Biochemist: The target is a YdhG-like domain-containing protein from Streptococcus: MKEDSQAVKNYIDMHHVAHRDFLLRLRSMIKAYLPSSCEGIAWSMPSYWQNTYLIHFQAFKHHVNVYVGPEAVAYLQENYPELSFTKRGFQLRYDQEIPTNPLRAVCQWQLQKYGDNDEA

The starting nanobody, numbered sequentially, is: QVQLQESGGGLVQAGGSLKLSCTASGLTYRIQVTGWFRQIARKKREFVASILHILGITNYLDSVKGRFIISRDDAKNTLYLQMNSLKPEDTAVYYCAASRSDQESFENLKVDYWGQGTQVTVSS

Backbone model:
């Protein structure tokens, strides 16, 4: 994946003005927690890649889905059971605070599991 | 190292159903895509179906779309292929496949691990 921060900005800008600040904050936090990742659009959503895809988010009319995959969900369920889980991630409402500790933890978990070349 | 073991193949009459399973073992935590390929006699292996683990996106060969259903039990590291409305032309060796990298186009999917294959024979 090639870096394309402008594409992510364009994605955010096409959404309802009331939701853009939330999406910008989510983007900023992910970039801070995955500082060596490539940012761009894959599968029509903001995506973050380091050795493989680690995290995505997709904005909907009333919420945002954050995708991390079912193994990371299992980790989060054990450690942060208060999140609103889906099979492959969790959901955030636009009127809530972005949960800093779970987001940082799952980004770190993804980096540890997938982010570097894995030598057996 | 990842090992893939298929099961569930066999002989079935046209119009029938069969469910294939593939259990993954070993260093599976980096697998991002799993899927099924098949090899009809004297032909190249062809893509049948896949599922992207992080997003749950599925893809199918056009000729099986609507008849075959790929699914995954993440807790058991097991991939399934439910094959319905089987036709004689579905007769093939079916291979489980796994990839550590994902692609939006499955023609370019790099398969890192293959199963041994399981024979499916559909009689007329």
């Amino acid at each position: 994946m090639k870096e394309d921060s402008q594409a992510v900005k364009n994605y955010i800008d096409m959404h309802h003005v009331a939701h853009r600040d939330f999406l910008l904050r989510l983007r900023s936090m992910i970039k801070a927690y995955l500082p060596s990742s490539c940012e761009g659009i894959a599968w029509s959503m903001p995506s973050y890649w380091q050795n493989t895809y680690l995290i995505h988010f997709q904005a909907f009319k009333h919420h945002v889905n954050v995708y991390v995959g079912p193994e990371a969900v299992a980790y989060l369920q054990e450690n942060y059971p208060e999140l609103s889980f889906t099979k492959r991630g969790f959901q955030l409402r636009y009127d809530q605070e972005i949960p800093t500790n779970p987001l940082r933890a799952v980004c770190q978990w993804q980096l540890q599991k997938y982010g570097d070349n894995d030598e057996a | 190292q990842v090992q893939l073991q298929e099961s569930g193949g066999g002989l079935v009459q046209a119009g029938g159903s069969l469910k294939l399973s593939c259990t993954a073992s070993g260093l599976t935590y980096r697998i991002q895509v799993t899927g099924w390929f098949r090899q009809i006699a004297r032909k190249k292996r062809e893509f049948v179906a896949s599922i992207l683990h992080i997003l749950g996106i599925t893809n199918y060969l056009d000729s099986v779309k609507g008849r075959f259903i790929i699914s995954r039990d993440d807790a058991k590291n097991t991939l399934y292929l439910q094959m319905n409305s089987l036709k004689p032309e579905d007769t093939a060796v079916y291979y489980c496949a796994a990839s550590r990298s994902d692609q939006e186009s499955f023609e370019n999917l790099k398969v890192d691990y293959w199963g041994q294959g399981t024979q499916v024979t559909v009689s007329s």

Structural biologist: All structures and binding outcomes here are computed, not measured.

Biochemist: The first design combines R30Q and L55F. In CDR1, R30 touches target D118 and hydrogen-bonds to the D116 backbone; in CDR2, L55 rests against target W43, M45, H56 and Y67. Is this a downgrade?

Structural biologist: Yes, a predicted downgrade, with no reliable placement on the target. Losing the charge or crowding that hydrophobic patch could each be responsible.

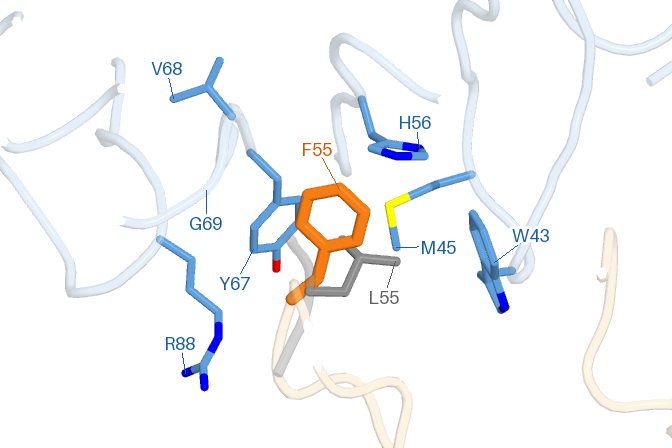
L55F near target W43, M45, H56 and Y67, with the old side chain gray, the new one orange and the target blue. Dashes in these pictures mark polar contacts in a single prediction; the description keeps to bonds found in a majority of the models.

Biochemist: Next are I54F and G56L in CDR2. I54 contacts target L54, H56, V68 and G69, while G56 grazes target R88. What is the expected outcome?

Structural biologist: Probably diminished binding. The model finds no convincing pose; together, the larger side chains may not fit.

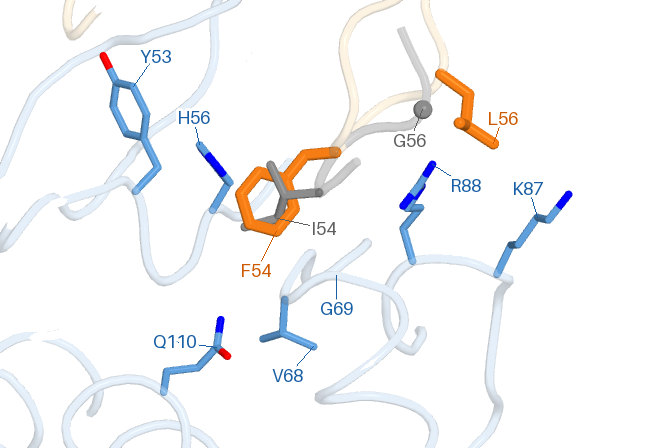
I54F and G56L near target H56, V68, G69 and R88.

Biochemist: Should I prioritize R30Y alone, replacing the arginine beside target D116 and D118?

Structural biologist: No, predicted binding falls and the pose becomes uncertain. Tyrosine probably cannot replace a flexible, positive hydrogen-bond donor beside the target's acidic tail.

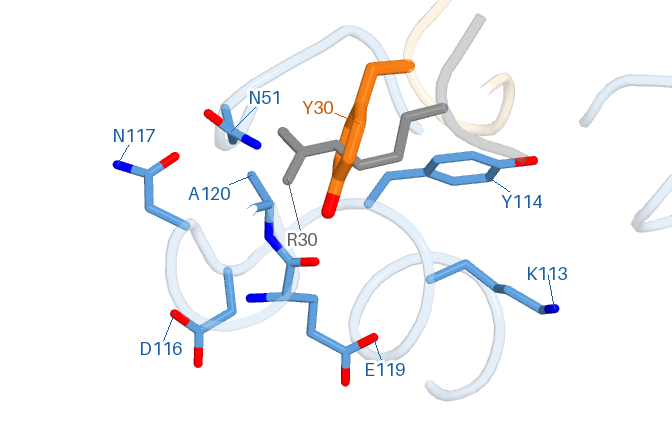
R30Y near target Y114, D116 and E119.

Biochemist: Q32 in CDR1 only brushes target T52 and Y114. Is Q32N a stronger binder?

Structural biologist: Yes, predicted to be far stronger, and it becomes the baseline. N32 lies against target Y53. Binder R30 gains contact with target N51 and a salt bridge to D118, and binder H53 hydrogen-bonds to target E71. The shorter amide may let both loops settle closer.

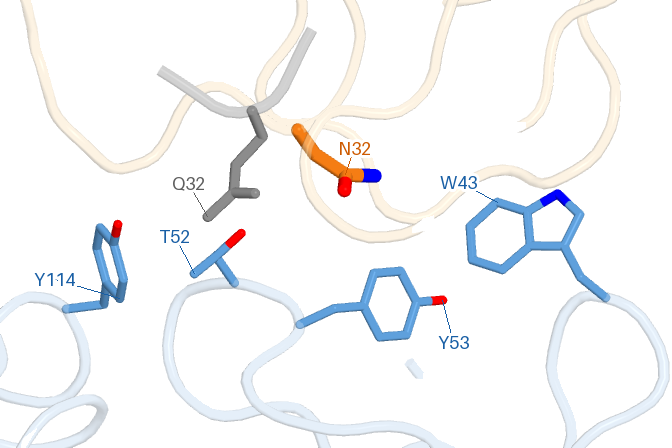
Q32N near target T52, Y53 and Y114.

Biochemist: R30 now also hydrogen-bonds to the target's Y114 backbone. Does R30Y make this baseline less sticky?

Structural biologist: Yes, much less in the prediction, with no dependable pose. Tyrosine cannot form the salt bridge and probably disrupts the backbone hydrogen bonds too.

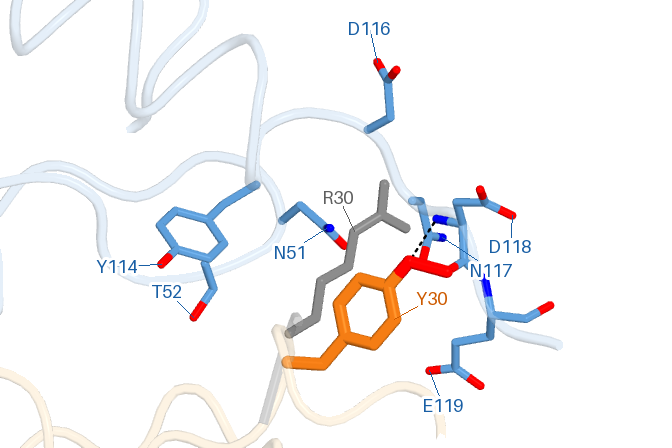
R30Y near target N51, Y114, D116 and D118.

Biochemist: G56 skims target R88, and I57 leans on target W43. Do G56W and I57Y cost us anything?

Structural biologist: Yes, a large predicted loss, and placement is uncertain. Two aromatics may crowd the turn, or it may need glycine's flexibility.

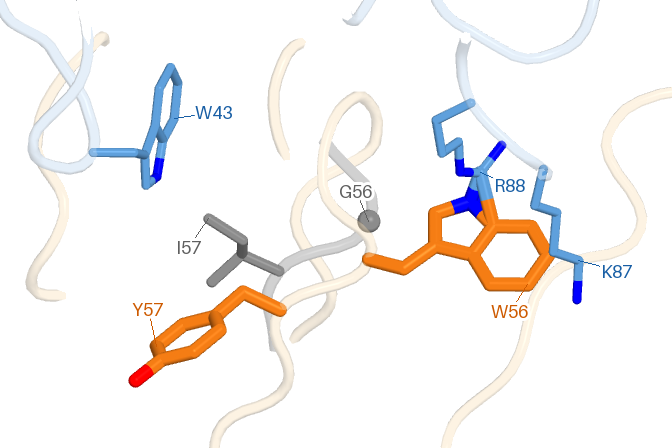
G56W and I57Y near target W43, K87 and R88.

Biochemist: L55E changes the leucine against target W43, M45, H56 and Y67. Should it count as a downgrade?

Structural biologist: Yes, a severe predicted one, without a credible pose. Burying a carboxylate among those largely hydrophobic side chains is probably costly.

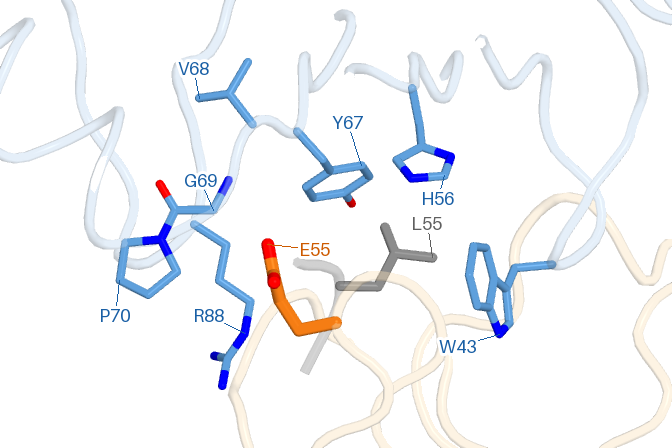
L55E near target W43, H56 and Y67.

Biochemist: What should we expect from R30Q with L55T, changing the arginine at target D118 and the leucine beside target W43?

Structural biologist: Probably much weaker binding, and no pose can be trusted. Glutamine lacks the charge and threonine offers less hydrophobic surface, but their effects cannot be separated.

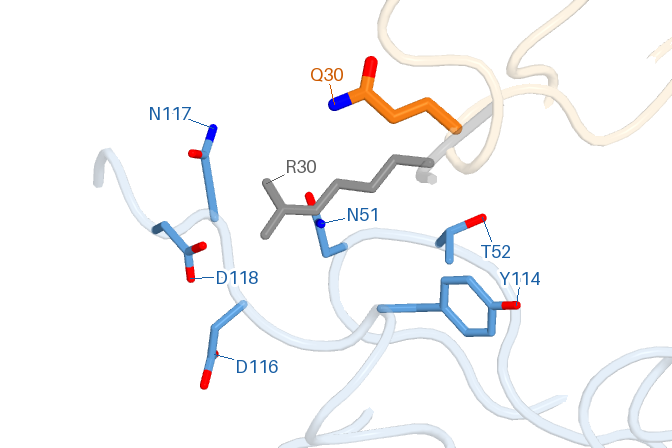
R30Q near target N51, Y114, D116 and D118.

Biochemist: Y29 in CDR1 rests on target Y114. Is Y29Q worth prioritizing?

Structural biologist: No, computed binding falls. Q29 makes no lasting contact, and binder R30 shifts toward target Y114, losing its packing on N51 and D118 and its salt bridge. The ring may have helped position this loop.

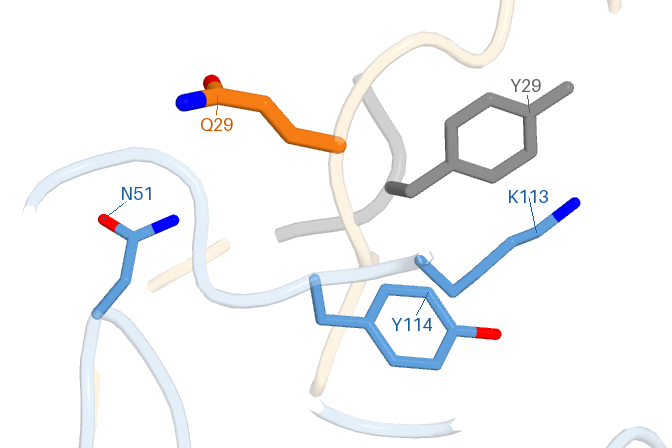
Y29Q near target N51, K113 and Y114.

Biochemist: Now R30Y comes with D102A. R30 pairs with target D118; D102 in CDR3 touches target M1, W49 and Y53 and hydrogen-bonds to the M1 backbone. Is this stronger?

Structural biologist: No, predicted to be far weaker, with no settled pose. Alanine removes a hydrogen-bonding side chain, but R30Y does similar damage alone, so we learn little about D102.

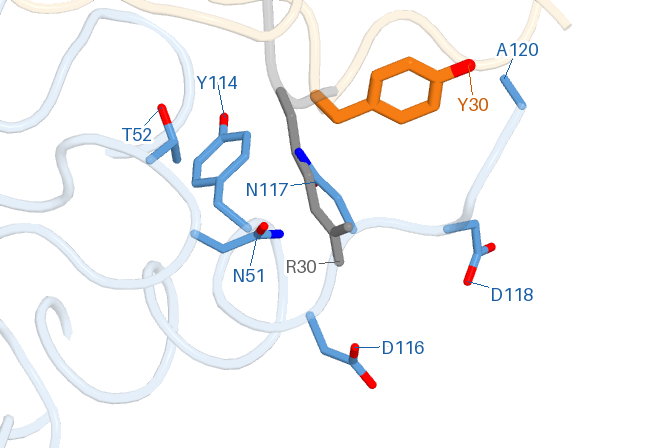
R30Y near target Y114, D116 and D118.

Biochemist: Consider I54M with L55I. I54 now contacts target L54, Y67, V68 and G69; L55 touches target W43, M45, H56 and Y67. Does the binder become less sticky?

Structural biologist: No, it is predicted to be stickier, and both substitutions enter the baseline. M54 meets target Y53, L54, H56 and V68, I55 keeps leucine's partners, and binder H53 gains target P70. Binder R30 loses target N51 and its salt bridge, and binder I57 leaves target W43. Better hydrophobic fit may outweigh those losses, though neither substitution can be credited alone.

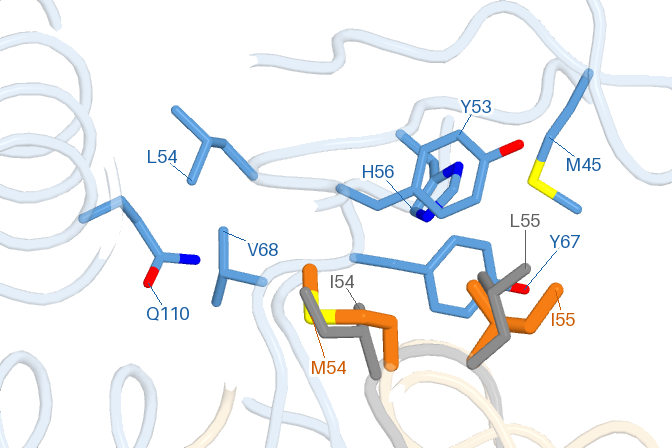
I54M and L55I near target M45, Y53, L54, H56 and Y67.

Biochemist: Y29 now only grazes target T52 and Y114, and Y113 in CDR3 makes no lasting contact. Is there a cost to Y29H with Y113G?

Structural biologist: No, predicted binding holds, and the baseline stays. H29 touches target K113 and Y114 and hydrogen-bonds to the K113 backbone, while binder R30 regains target N51. Binder G113 makes no steady contact. The added contacts bring no evident net gain.

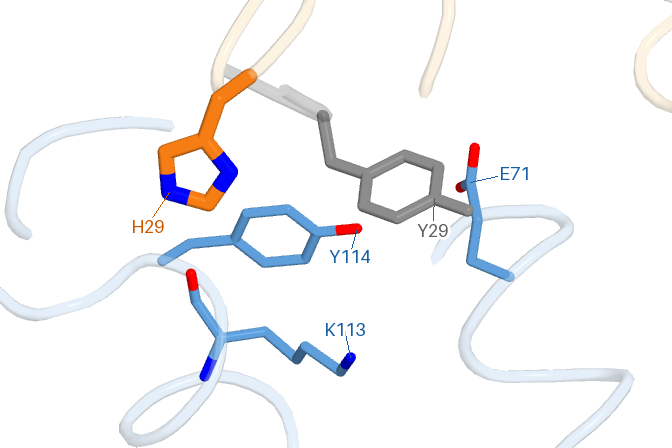
Y29H near target K113 and Y114.

Biochemist: H53 in CDR2 touches target P70 and hydrogen-bonds to E71 and, through its backbone, R88. L109 in CDR3 has no steady partner. Is H53V with L109G a downgrade?

Structural biologist: Yes, a large predicted one. V53 keeps only the backbone bond. Binder N32 loses its bond to target T52 and binder D102 releases target M1, although binder M54 and Q103 gain target G69 and W43, respectively. Valine's inability to bond to E71 is a plausible cause, but glycine might also loosen CDR3.

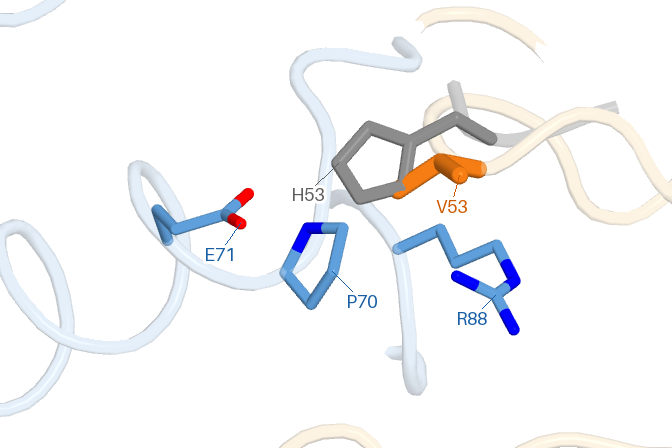
H53V near target P70, E71 and R88.

Biochemist: What is expected of H53R with E104M? H53 bonds to target E71; E104 in CDR3 touches target A42 and W43 and bonds to the W43 backbone.

Structural biologist: Probably unchanged binding, so we keep the baseline. R53 forms a salt bridge with target E71 and retains the R88 bond, but leaves P70. M104 touches target A42 and bonds backbone to backbone with W43, which binder V33 and Q103 now contact. Binder R30 loses packing on target T52, and binder D102 on target Y53. The gains and losses may cancel.

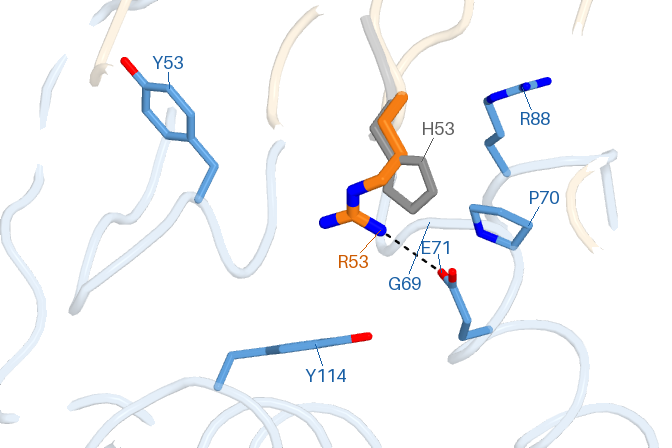
H53R near target P70, E71 and R88.

Biochemist: Should I prioritize Y29K with V33I, both in CDR1? Y29 brushes target T52 and Y114, and V33 has no stable contact.

Structural biologist: Yes, predicted binding rises, and both are kept. K29 forms a salt bridge with target E119, which suits the acidic tail. I33 still has no steady partner, though it could help indirectly.

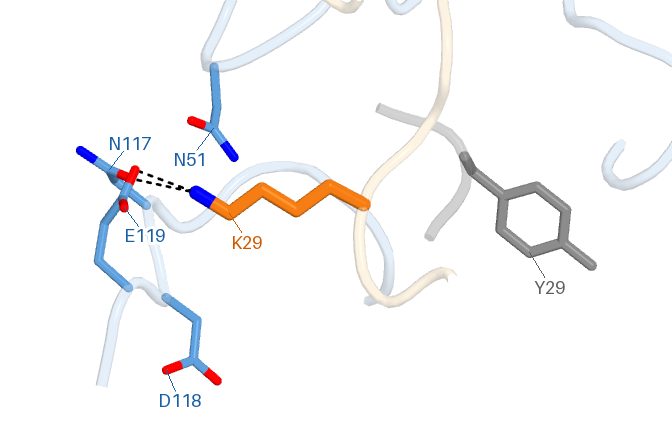
Y29K near target D118 and E119, with the old binder laid onto the new pose.

Biochemist: Which design is best overall?

Structural biologist: That last one, carrying Y29K, Q32N, V33I, I54M and L55I. It is predicted to bind far better than the start, with moderate confidence in the interface. Its sequence is: QVQLQESGGGLVQAGGSLKLSCTASGLTKRINITGWFRQIARKKREFVASILHMIGITNYLDSVKGRFIISRDDAKNTLYLQMNSLKPEDTAVYYCAASRSDQESFENLKVDYWGQGTQVTVSS

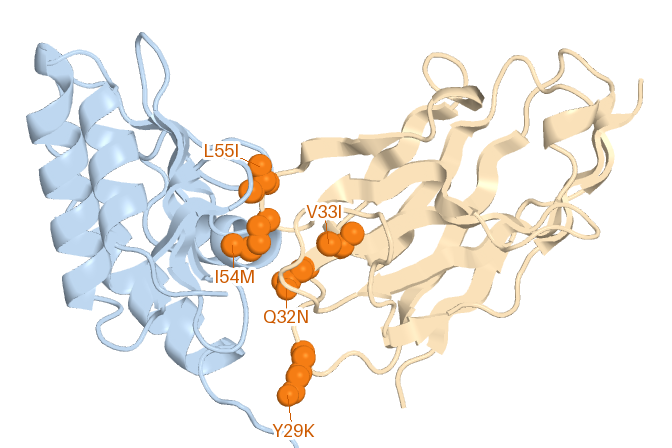
The final complex, with the target pale blue, the binder pale orange and the changed side chains as orange spheres.

Biochemist: What does this target want from a binder?

Structural biologist: The predictions favor a hydrophobic CDR2 with polar anchors around it. Binder M54 and I55 cover the patch around target M45, L54, H56 and Y67, with binder L52 on target W43. At binder position 53, histidine or arginine can engage target E71.

In CDR1, they favor short N32, bonded to target T52, and positive charges: K29 for target E119, and R30, which ends up pairing with target E71 and hydrogen-bonding to Q110 and the Y53 and V68 backbones. In CDR3, D102 holds target M1, W49 and Y53, while position 104 meets target A42 and W43.

They disfavor tyrosine at binder position 30, glutamine at 29 and glutamate at 55. Aromatics at 54 to 57, replacing G56 and valine at 53 also look unfavorable, although these appear only alongside other substitutions.